The surface this antibody Fv covers on bacterial arsenate reductase is a short, acidic loop together with the helix ends on either side of it.

The target's sequence is: MAIEFWHNPRCSKSRQALALLQDAGAAVTVVEYLKTPPTQKRLKEVIALLGVEPREAMRTKDKLYRDLELDEVSHQALIKEMAENPILIERPIAISGEKAVIGRPPETVLALL

The starting design is: VH: QVQLVQSGAEVKKPGASVKVSCKAFGYIFTDRALHWVRQAPGQGLEWVGWIIFDDGSTNYAQKFQGRVTMTRDTSISTAYMELSRLRSDDTAVYYCARRQRGVSGWAIWGQGTMVTVSS VL: DIQMTQSPSSVSASVGDRVTIACRASESISNRLNWYQQRPGKAPQLLIYAADKLHSGVPSRFSGSGSGTDFTLTINSLQPEDFATYYCQQKYNNPRTFGGGTKLEIK

Backbone model:
Amino acid sequence: MAIEFWHNPRCSKSRQALALLQDAGAAVTVVEYLKTPPTQKRLKEVIALLGVEPREAMRTKDKLYRDLELDEVSHQALIKEMAENPILIERPIAISGEKAVIGRPPETVLALL
Amino acid sequence: QVQLVQSGAEVKKPGASVKVSCKAFGYIFTDRALHWVRQAPGQGLEWVGWIIFDDGSTNYAQKFQGRVTMTRDTSISTAYMELSRLRSDDTAVYYCARRQRGVSGWAIWGQGTMVTVSS
Amino acid sequence: DIQMTQSPSSVSASVGDRVTIACRASESISNRLNWYQQRPGKAPQLLIYAADKLHSGVPSRFSGSGSGTDFTLTINSLQPEDFATYYCQQKYNNPRTFGGGTKLEIK
């Protein structure tokens, strides 16, 4: 069962979470979501698996989040913004079957094993 | 060019509920919040909460949680605020307000709806 | 909750005077501060948004300044229509909160 892993190599927590999965011997498919942005459809699916509202899957402290004033924007509009501006997506995200987690703290990804 | 028109004044007894409407004319933004604010006679402004037309999502001030319900009917571009278990200190003018495109402040306000709660 | 403190709570001034109204946030709100004018019996009207940006149609005698926690509304050369109550409001976090208001009265 391969884990789909939304990775930002420049993020220390993303690197740490990936290493934990690899050290545990998990099969991991790495997706660099900044280079290959998820579709709105895929974001909806993953957010549903996370069991959170769209805003909880976002980097709400990011300058772009504030510049776009996303704090009073609809869930569908937030998903659109994440697809168009993948820097807004919280990272890392690990997905296995019908389960997903945000790896913050990085150890959270081990729940998928 | 957006205009917000609110329902007329209401007089209620303590313990009753009131439902205030806010109809948007020329409204084109359904993915941003419409806010409700109240003002007791001679007092300042107090935020009640917001609703978003697109998905019906809401955010209420803690003071009103459990007593306020905000809804909307997208087919007639109308938002509603219902406040239950009214008490005399709920007597206030209730406003709806929203931002205009390109402006982060609330440039568009309804005319206000006076709600009087008295025995 | 972010508390907004306005001062003074009231001020008496004459037509032609310069008035300064202060607003302080209990924590940094960056530039997410709006100013509203409210005439008796009327809905509030937006004057200034993002701390210092004048809303369309607002006379240039109004100006805003500040960032972080301390903000100022300045009205130059008061006109008769400026005698009203002024509110600051933060848009940094929920709940949205207002200052207590500053009533500007004719002397």

Every structure and change in binding described here is computed, not measured. Numbering is sequential along each chain and follows no antibody scheme. Binder residues are marked VH or VL, and unmarked ones belong to the target.

At the start, VH Arg99 and VL Lys91 form salt bridges with Glu69, while VL Arg96 pairs with Asp71 and Glu72. VH Ala33, VH His35 and VH Trp50 surround Glu72. The first and second VH loops converge on Ser74, and VL Arg32 rests against Arg66.

VH D31G/A33G/D55N with VL N94D is predicted to weaken binding, so the starting design remains the incumbent, the best so far. The variant cannot be placed reliably on the target, leaving only the old contacts to reason from. VH Asp31 and VH Ala33 make backbone hydrogen bonds to Ser74 and Glu72 respectively, which flexible glycines might loosen. VL Asp94 could also repel nearby Asp71.

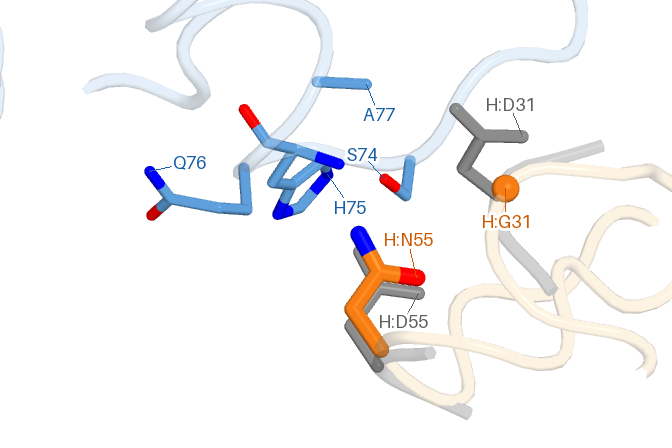
VH D31G/D55N laid onto the earlier pose near Ser74 and His75, with old side chains gray, new ones orange and target residues blue. In every panel, a dashed line is a polar contact in that particular model; some don't hold up in repeat predictions, and the text doesn't count them.

Next comes VH R32K/A33K/W50N/I52Y, modelled as a looser binder than the incumbent. No trustworthy pose emerges. The original residues together grip the stretch from Leu68 to Ser74, and larger side chains at VH positions 33 and 52 may crowd it, but no single substitution can be blamed.

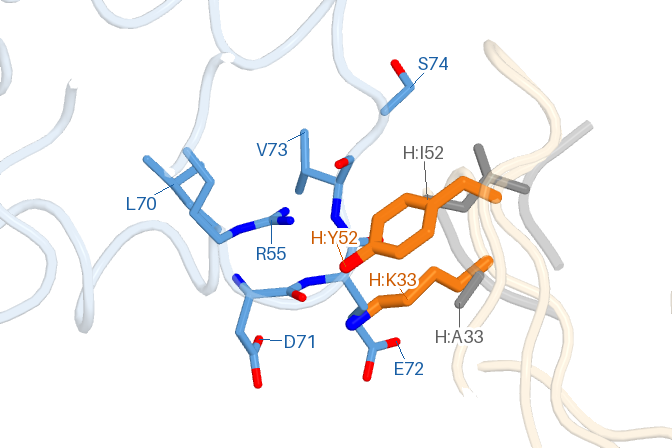
VH A33K/I52Y laid onto the earlier pose beside Glu72, Val73 and Ser74.

For VH R32E, the forecast is little change in affinity, and the incumbent stays. The arginine hydrogen-bonds to the backbone of Leu68 and Glu69 and lies against Val73, whereas glutamate only grazes Glu72 and Val73. Elsewhere, VH Arg99 loses its salt bridge to Glu69 and VL Lys91 gains one to Asp71, which may partly compensate.

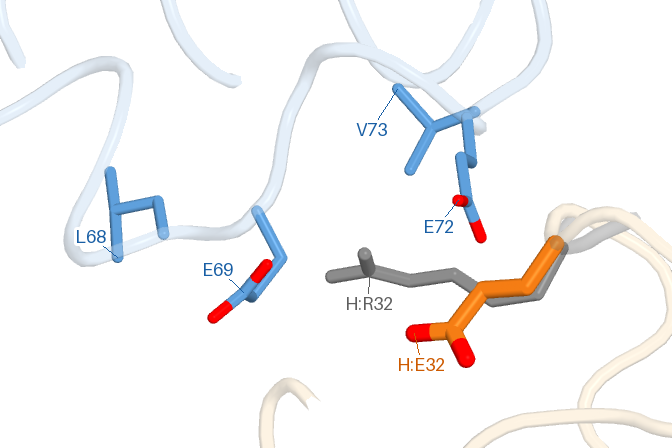
VH R32E with Leu68, Glu69, Glu72 and Val73.

What VH R32E/W50L with VL R96N does is reduce predicted binding, leaving no dependable pose. Since VH R32E alone is about neutral, suspicion falls on the other substitutions. These remove the tryptophan ring from Glu72 and the positive charge that pairs with Asp71 and Glu72.

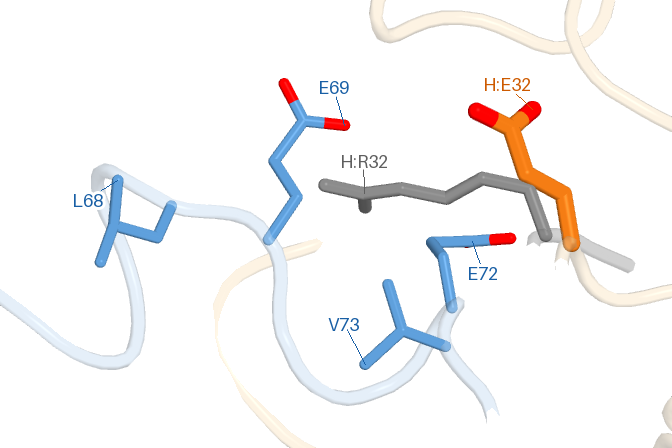
VH R32E beside Glu69, Glu72 and Val73.

VH D54E improves predicted binding and becomes the incumbent. Both acids hydrogen-bond to Ser74 and sit against it, so the contacts do not explain the gain. Glutamate's extra methylene may let it make the same bond with less strain.

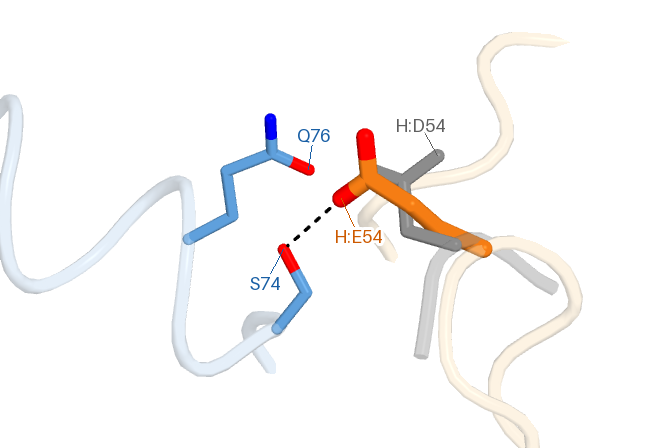
VH D54E beside Ser74 and Gln76.

The next step tests VH D31S/E54D/R99N, which is modelled to bind about as tightly as the incumbent and is not kept. VH Ser31 retains the backbone bond to Ser74 but loses contact with Ala77, and VH Asp54 still holds Ser74. VH Asn99 replaces the salt bridge to Glu69 with a hydrogen bond. Meanwhile VL Arg32 gains a salt bridge to Glu69 and VL Lys91 settles against it, so gains and losses may cancel.

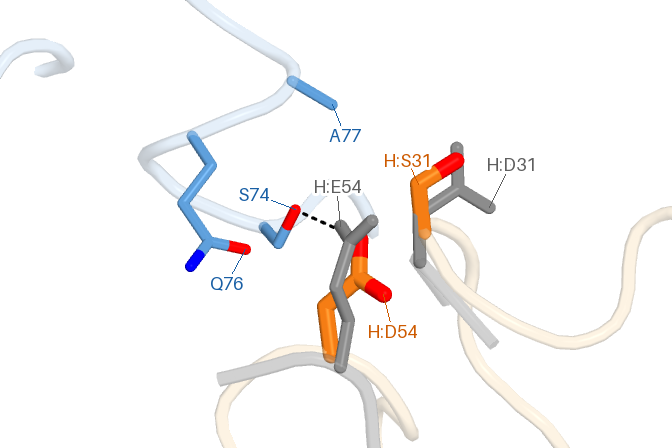
VH D31S/E54D with Ser74, Gln76 and Ala77.

For VH D31V, the forecast is a gain in affinity, and it is carried forward. The bond to Ser74 survives, as a bond between backbones can when a side chain changes, while contact with Ala77 disappears. No new contact accounts for the gain, though shedding a negative charge near an acidic surface might help.

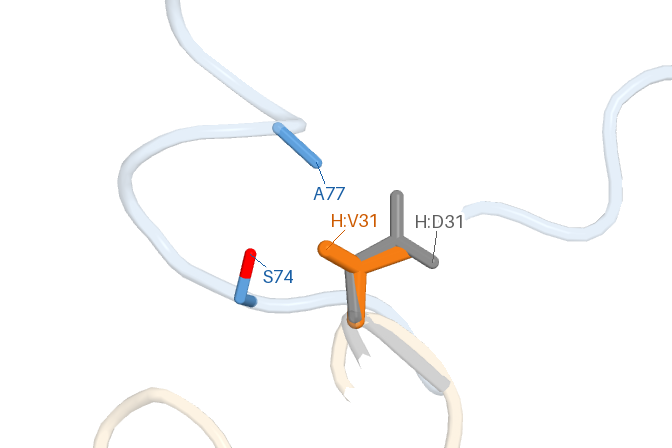
VH D31V beside Ser74 and Ala77.

What VH R32V does is sharply reduce predicted binding. Valine gives up arginine's hydrogen bonds to Leu68 and Glu69 and its contact with Val73, and merely brushes Glu72. Glutamate loses those bonds too without a net cost, so their loss cannot be the whole explanation. The position may suit a longer polar side chain better than a short, branched, hydrophobic one.

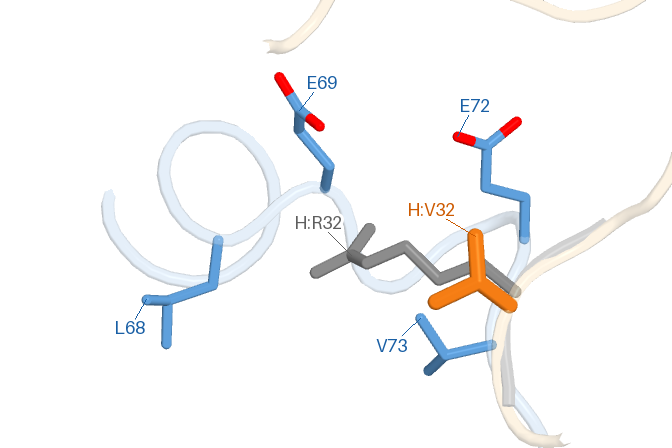
VH R32V with Leu68, Glu69, Glu72 and Val73.

VH V31S/R32I/E54D/R99D is predicted to weaken binding greatly, and its placement is uncertain. Isoleucine at VH position 32 branches close to the backbone, as valine does, and may share its problem. However, this step also undoes VH D54E and removes a positive partner of Glu69, so the causes cannot be separated.

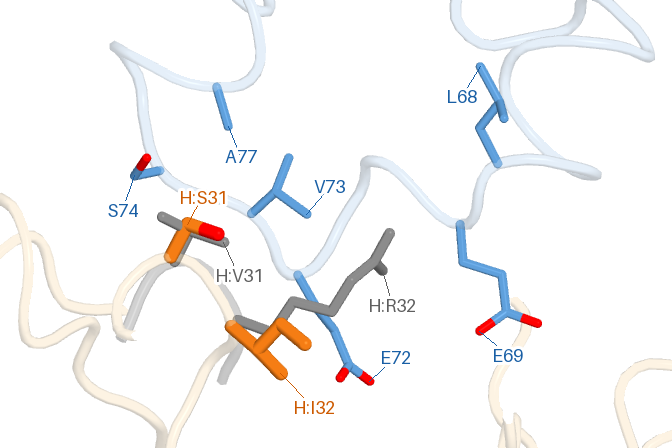
VH V31S/R32I near Glu69, Val73 and Ser74.

With VH W50Q, the result is modelled as a far looser binder than the incumbent. Tryptophan lies against Glu72, whereas glutamine hydrogen-bonds to the backbone of Asp71. The new bond apparently cannot replace a broad, rigid ring. Even a charged residue such as Glu72 has a hydrocarbon stem that can benefit from being covered.

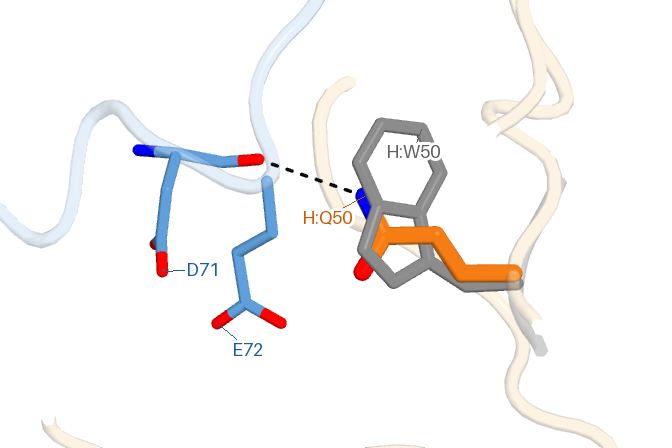
VH W50Q beside Asp71 and Glu72.

For VH R99D with VL K91R/Y92W, the forecast is higher affinity, and all three substitutions enter the incumbent. VL Arg91 keeps lysine's salt bridge to Glu69. VL Trp92 retains the backbone hydrogen bond and close contact with Arg66, but loses tyrosine's side-chain bond. VH Asp99 turns a salt bridge with Glu69 into a like charge near Glu69 and Glu72, while VH Ser104 gains a hydrogen bond to Glu69. Because like charges repel, the group may succeed despite the aspartate.

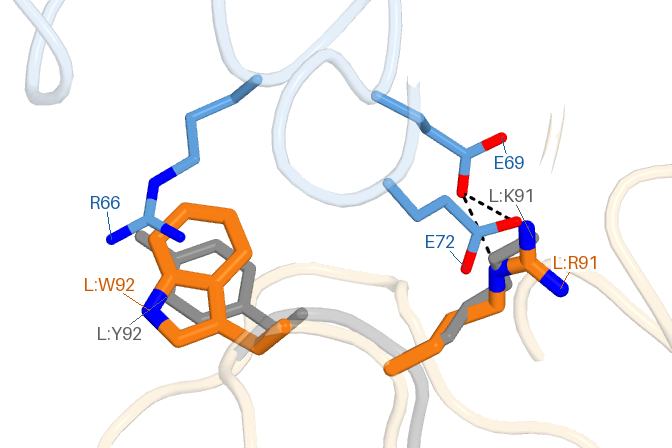
VL K91R/Y92W with Arg66, Glu69 and Glu72.

What VH V31S/R32K/R101E with VL N94M does is boost predicted binding, making it the incumbent. VH Lys32 trades arginine's bonds to the target backbone for a salt bridge with Glu69 and stays against Val73. VL Met94 rests on Asp71, where asparagine made a hydrogen bond to the backbone. VH Ser31 preserves the bond to Ser74, and VH position 101 has no lasting contact before or after. The new charge pair and methionine contact are plausible contributors, though this step isolates neither.

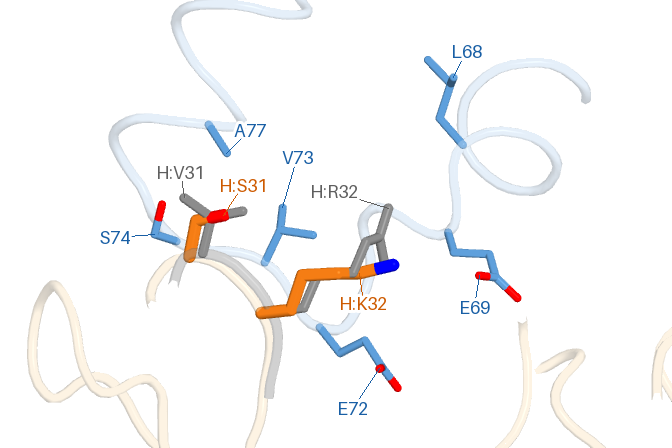
VH V31S/R32K near Glu69, Val73 and Ser74.

VH E54D/S57T with VL R32G greatly weakens predicted binding. VH Glu54 now contacts both Ser74 and Gln76, and the shorter aspartate holds neither. VL Gly32 gives up a hydrogen bond to the Arg66 backbone and a salt bridge to Asp67. VH Thr57 meets His75 more fully than serine does, but this seems too little to offset losses at both ends of the site.

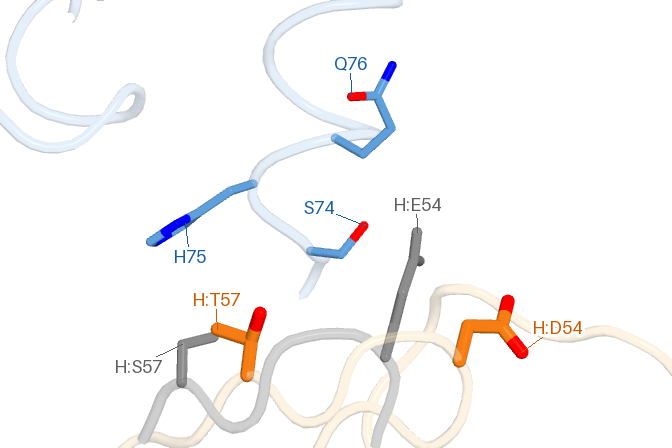
VH E54D/S57T with Ser74, His75 and Gln76.

Next is VH E54S/D55L with VL M94Y, modelled as a much looser binder with no reliable pose. Serine may not reach as VH Glu54 does, and leucine cannot reproduce the hydrogen bond from VH Asp55 to the His75 backbone. Tyrosine may also fit Asp71 less well than flexible methionine. Any of these could contribute.

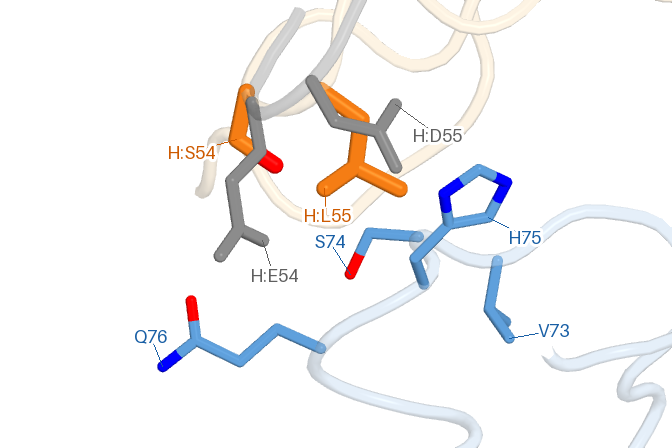
VH E54S/D55L laid onto the earlier pose near Ser74, His75 and Gln76.

For VL M94G, the forecast is a loss of affinity. Glycine scarcely reaches Asp71, and neighbouring VL Asn93 loses its hydrogen bond to Arg66. This single substitution suggests that methionine both covers Asp71 and keeps its own loop steadier than glycine can.

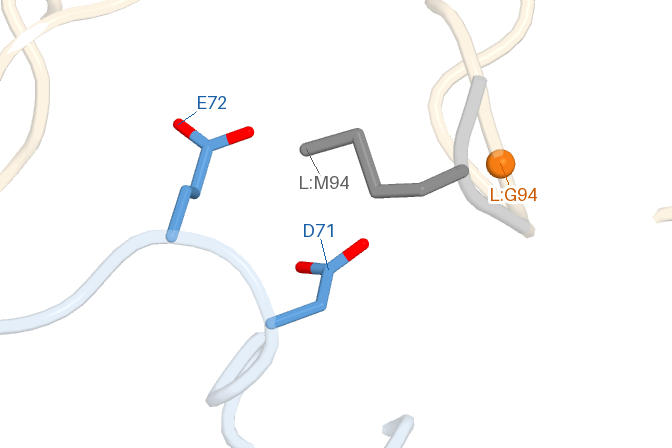
VL M94G beside Asp71 and Glu72.

What VH I52R/S104R with VL N93T does is cut predicted binding severely, leaving the pose unresolved. All three original residues make contacts: VH Ile52 with Val73 and Ser74, VH Ser104 with Glu69, and VL Asn93 with Arg66. Arginine's charge complements an acidic loop, but its bulk may not fit these places.

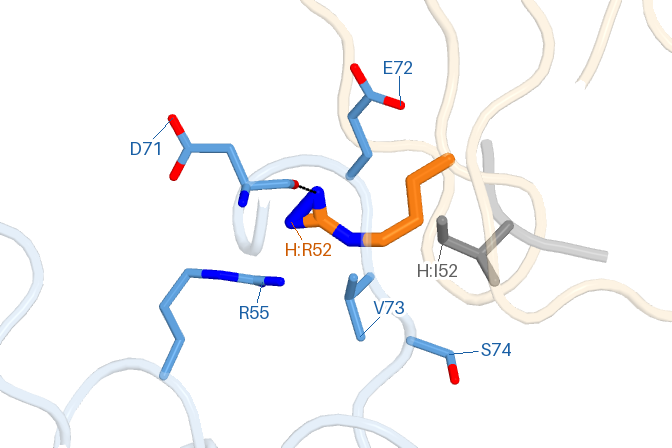
VH I52R near Arg55, Glu72, Val73 and Ser74.

VH E54D/E101R/W106F with VL R91K is predicted to weaken binding greatly. VH Asp54 only skims Ser74, losing glutamate's hydrogen bond and its contact with Gln76. In the incumbent, VL Arg91 pairs with both Glu69 and Glu72, whereas lysine engages only Glu69. VH positions 101 and 106 make no steady contact either way, so the other two substitutions are likelier causes, although indirect effects remain possible.

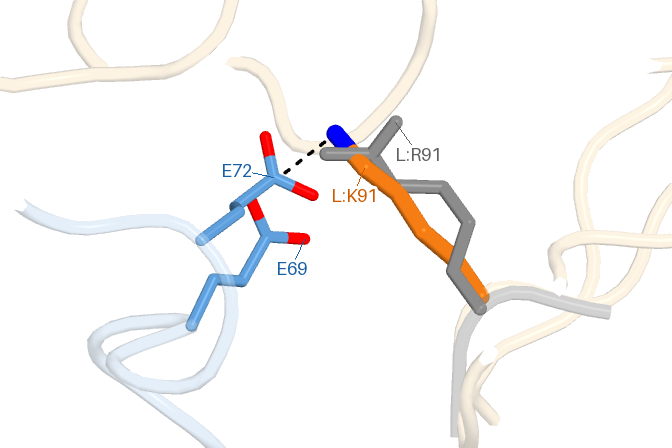
VL R91K beside Glu69 and Glu72.

The best design overall carries VH D31S/R32K/D54E/R99D/R101E and VL K91R/Y92W/N94M. It is predicted to bind far better than the start, with moderate confidence in the modelled interface.

Its sequence is: VH: QVQLVQSGAEVKKPGASVKVSCKAFGYIFTSKALHWVRQAPGQGLEWVGWIIFEDGSTNYAQKFQGRVTMTRDTSISTAYMELSRLRSDDTAVYYCARDQEGVSGWAIWGQGTMVTVSS VL: DIQMTQSPSSVSASVGDRVTIACRASESISNRLNWYQQRPGKAPQLLIYAADKLHSGVPSRFSGSGSGTDFTLTINSLQPEDFATYYCQQRWNMPRTFGGGTKLEIK

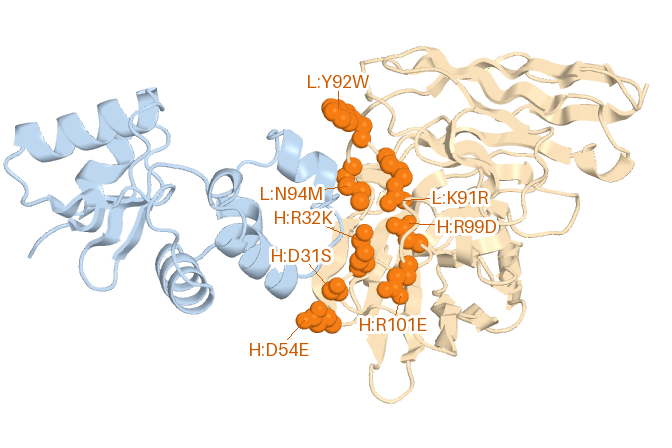
The final complex, with the target pale blue, the binder pale orange and side chains that differ from the start as orange spheres.

Against this target, the predictions favor well-placed positive charges around the acidic loop: VH Lys32 at Glu69, VL Arg91 across Glu69 and Glu72, and VL Arg96 across Asp71 and Glu72. They also favor the broad ring of VH Trp50 on Glu72, the long side chain of VL Met94 on Asp71, and glutamate over aspartate at VH position 54, facing Ser74. The best design retains backbone bonds from VH positions 31 and 33, hydrophobic VH Ile52 against Val73, polar VH Asp55 at His75, and VL Arg32, VL Trp92 and VL Asn93 around Arg66, though their separate contributions are untested.

The predictions argue against valine at VH position 32, glutamine at VH position 50 and glycine at VL position 94. Less directly, they discourage shortening the side chains at the edges of the site, or adding bulky arginines simply because the target is acidic.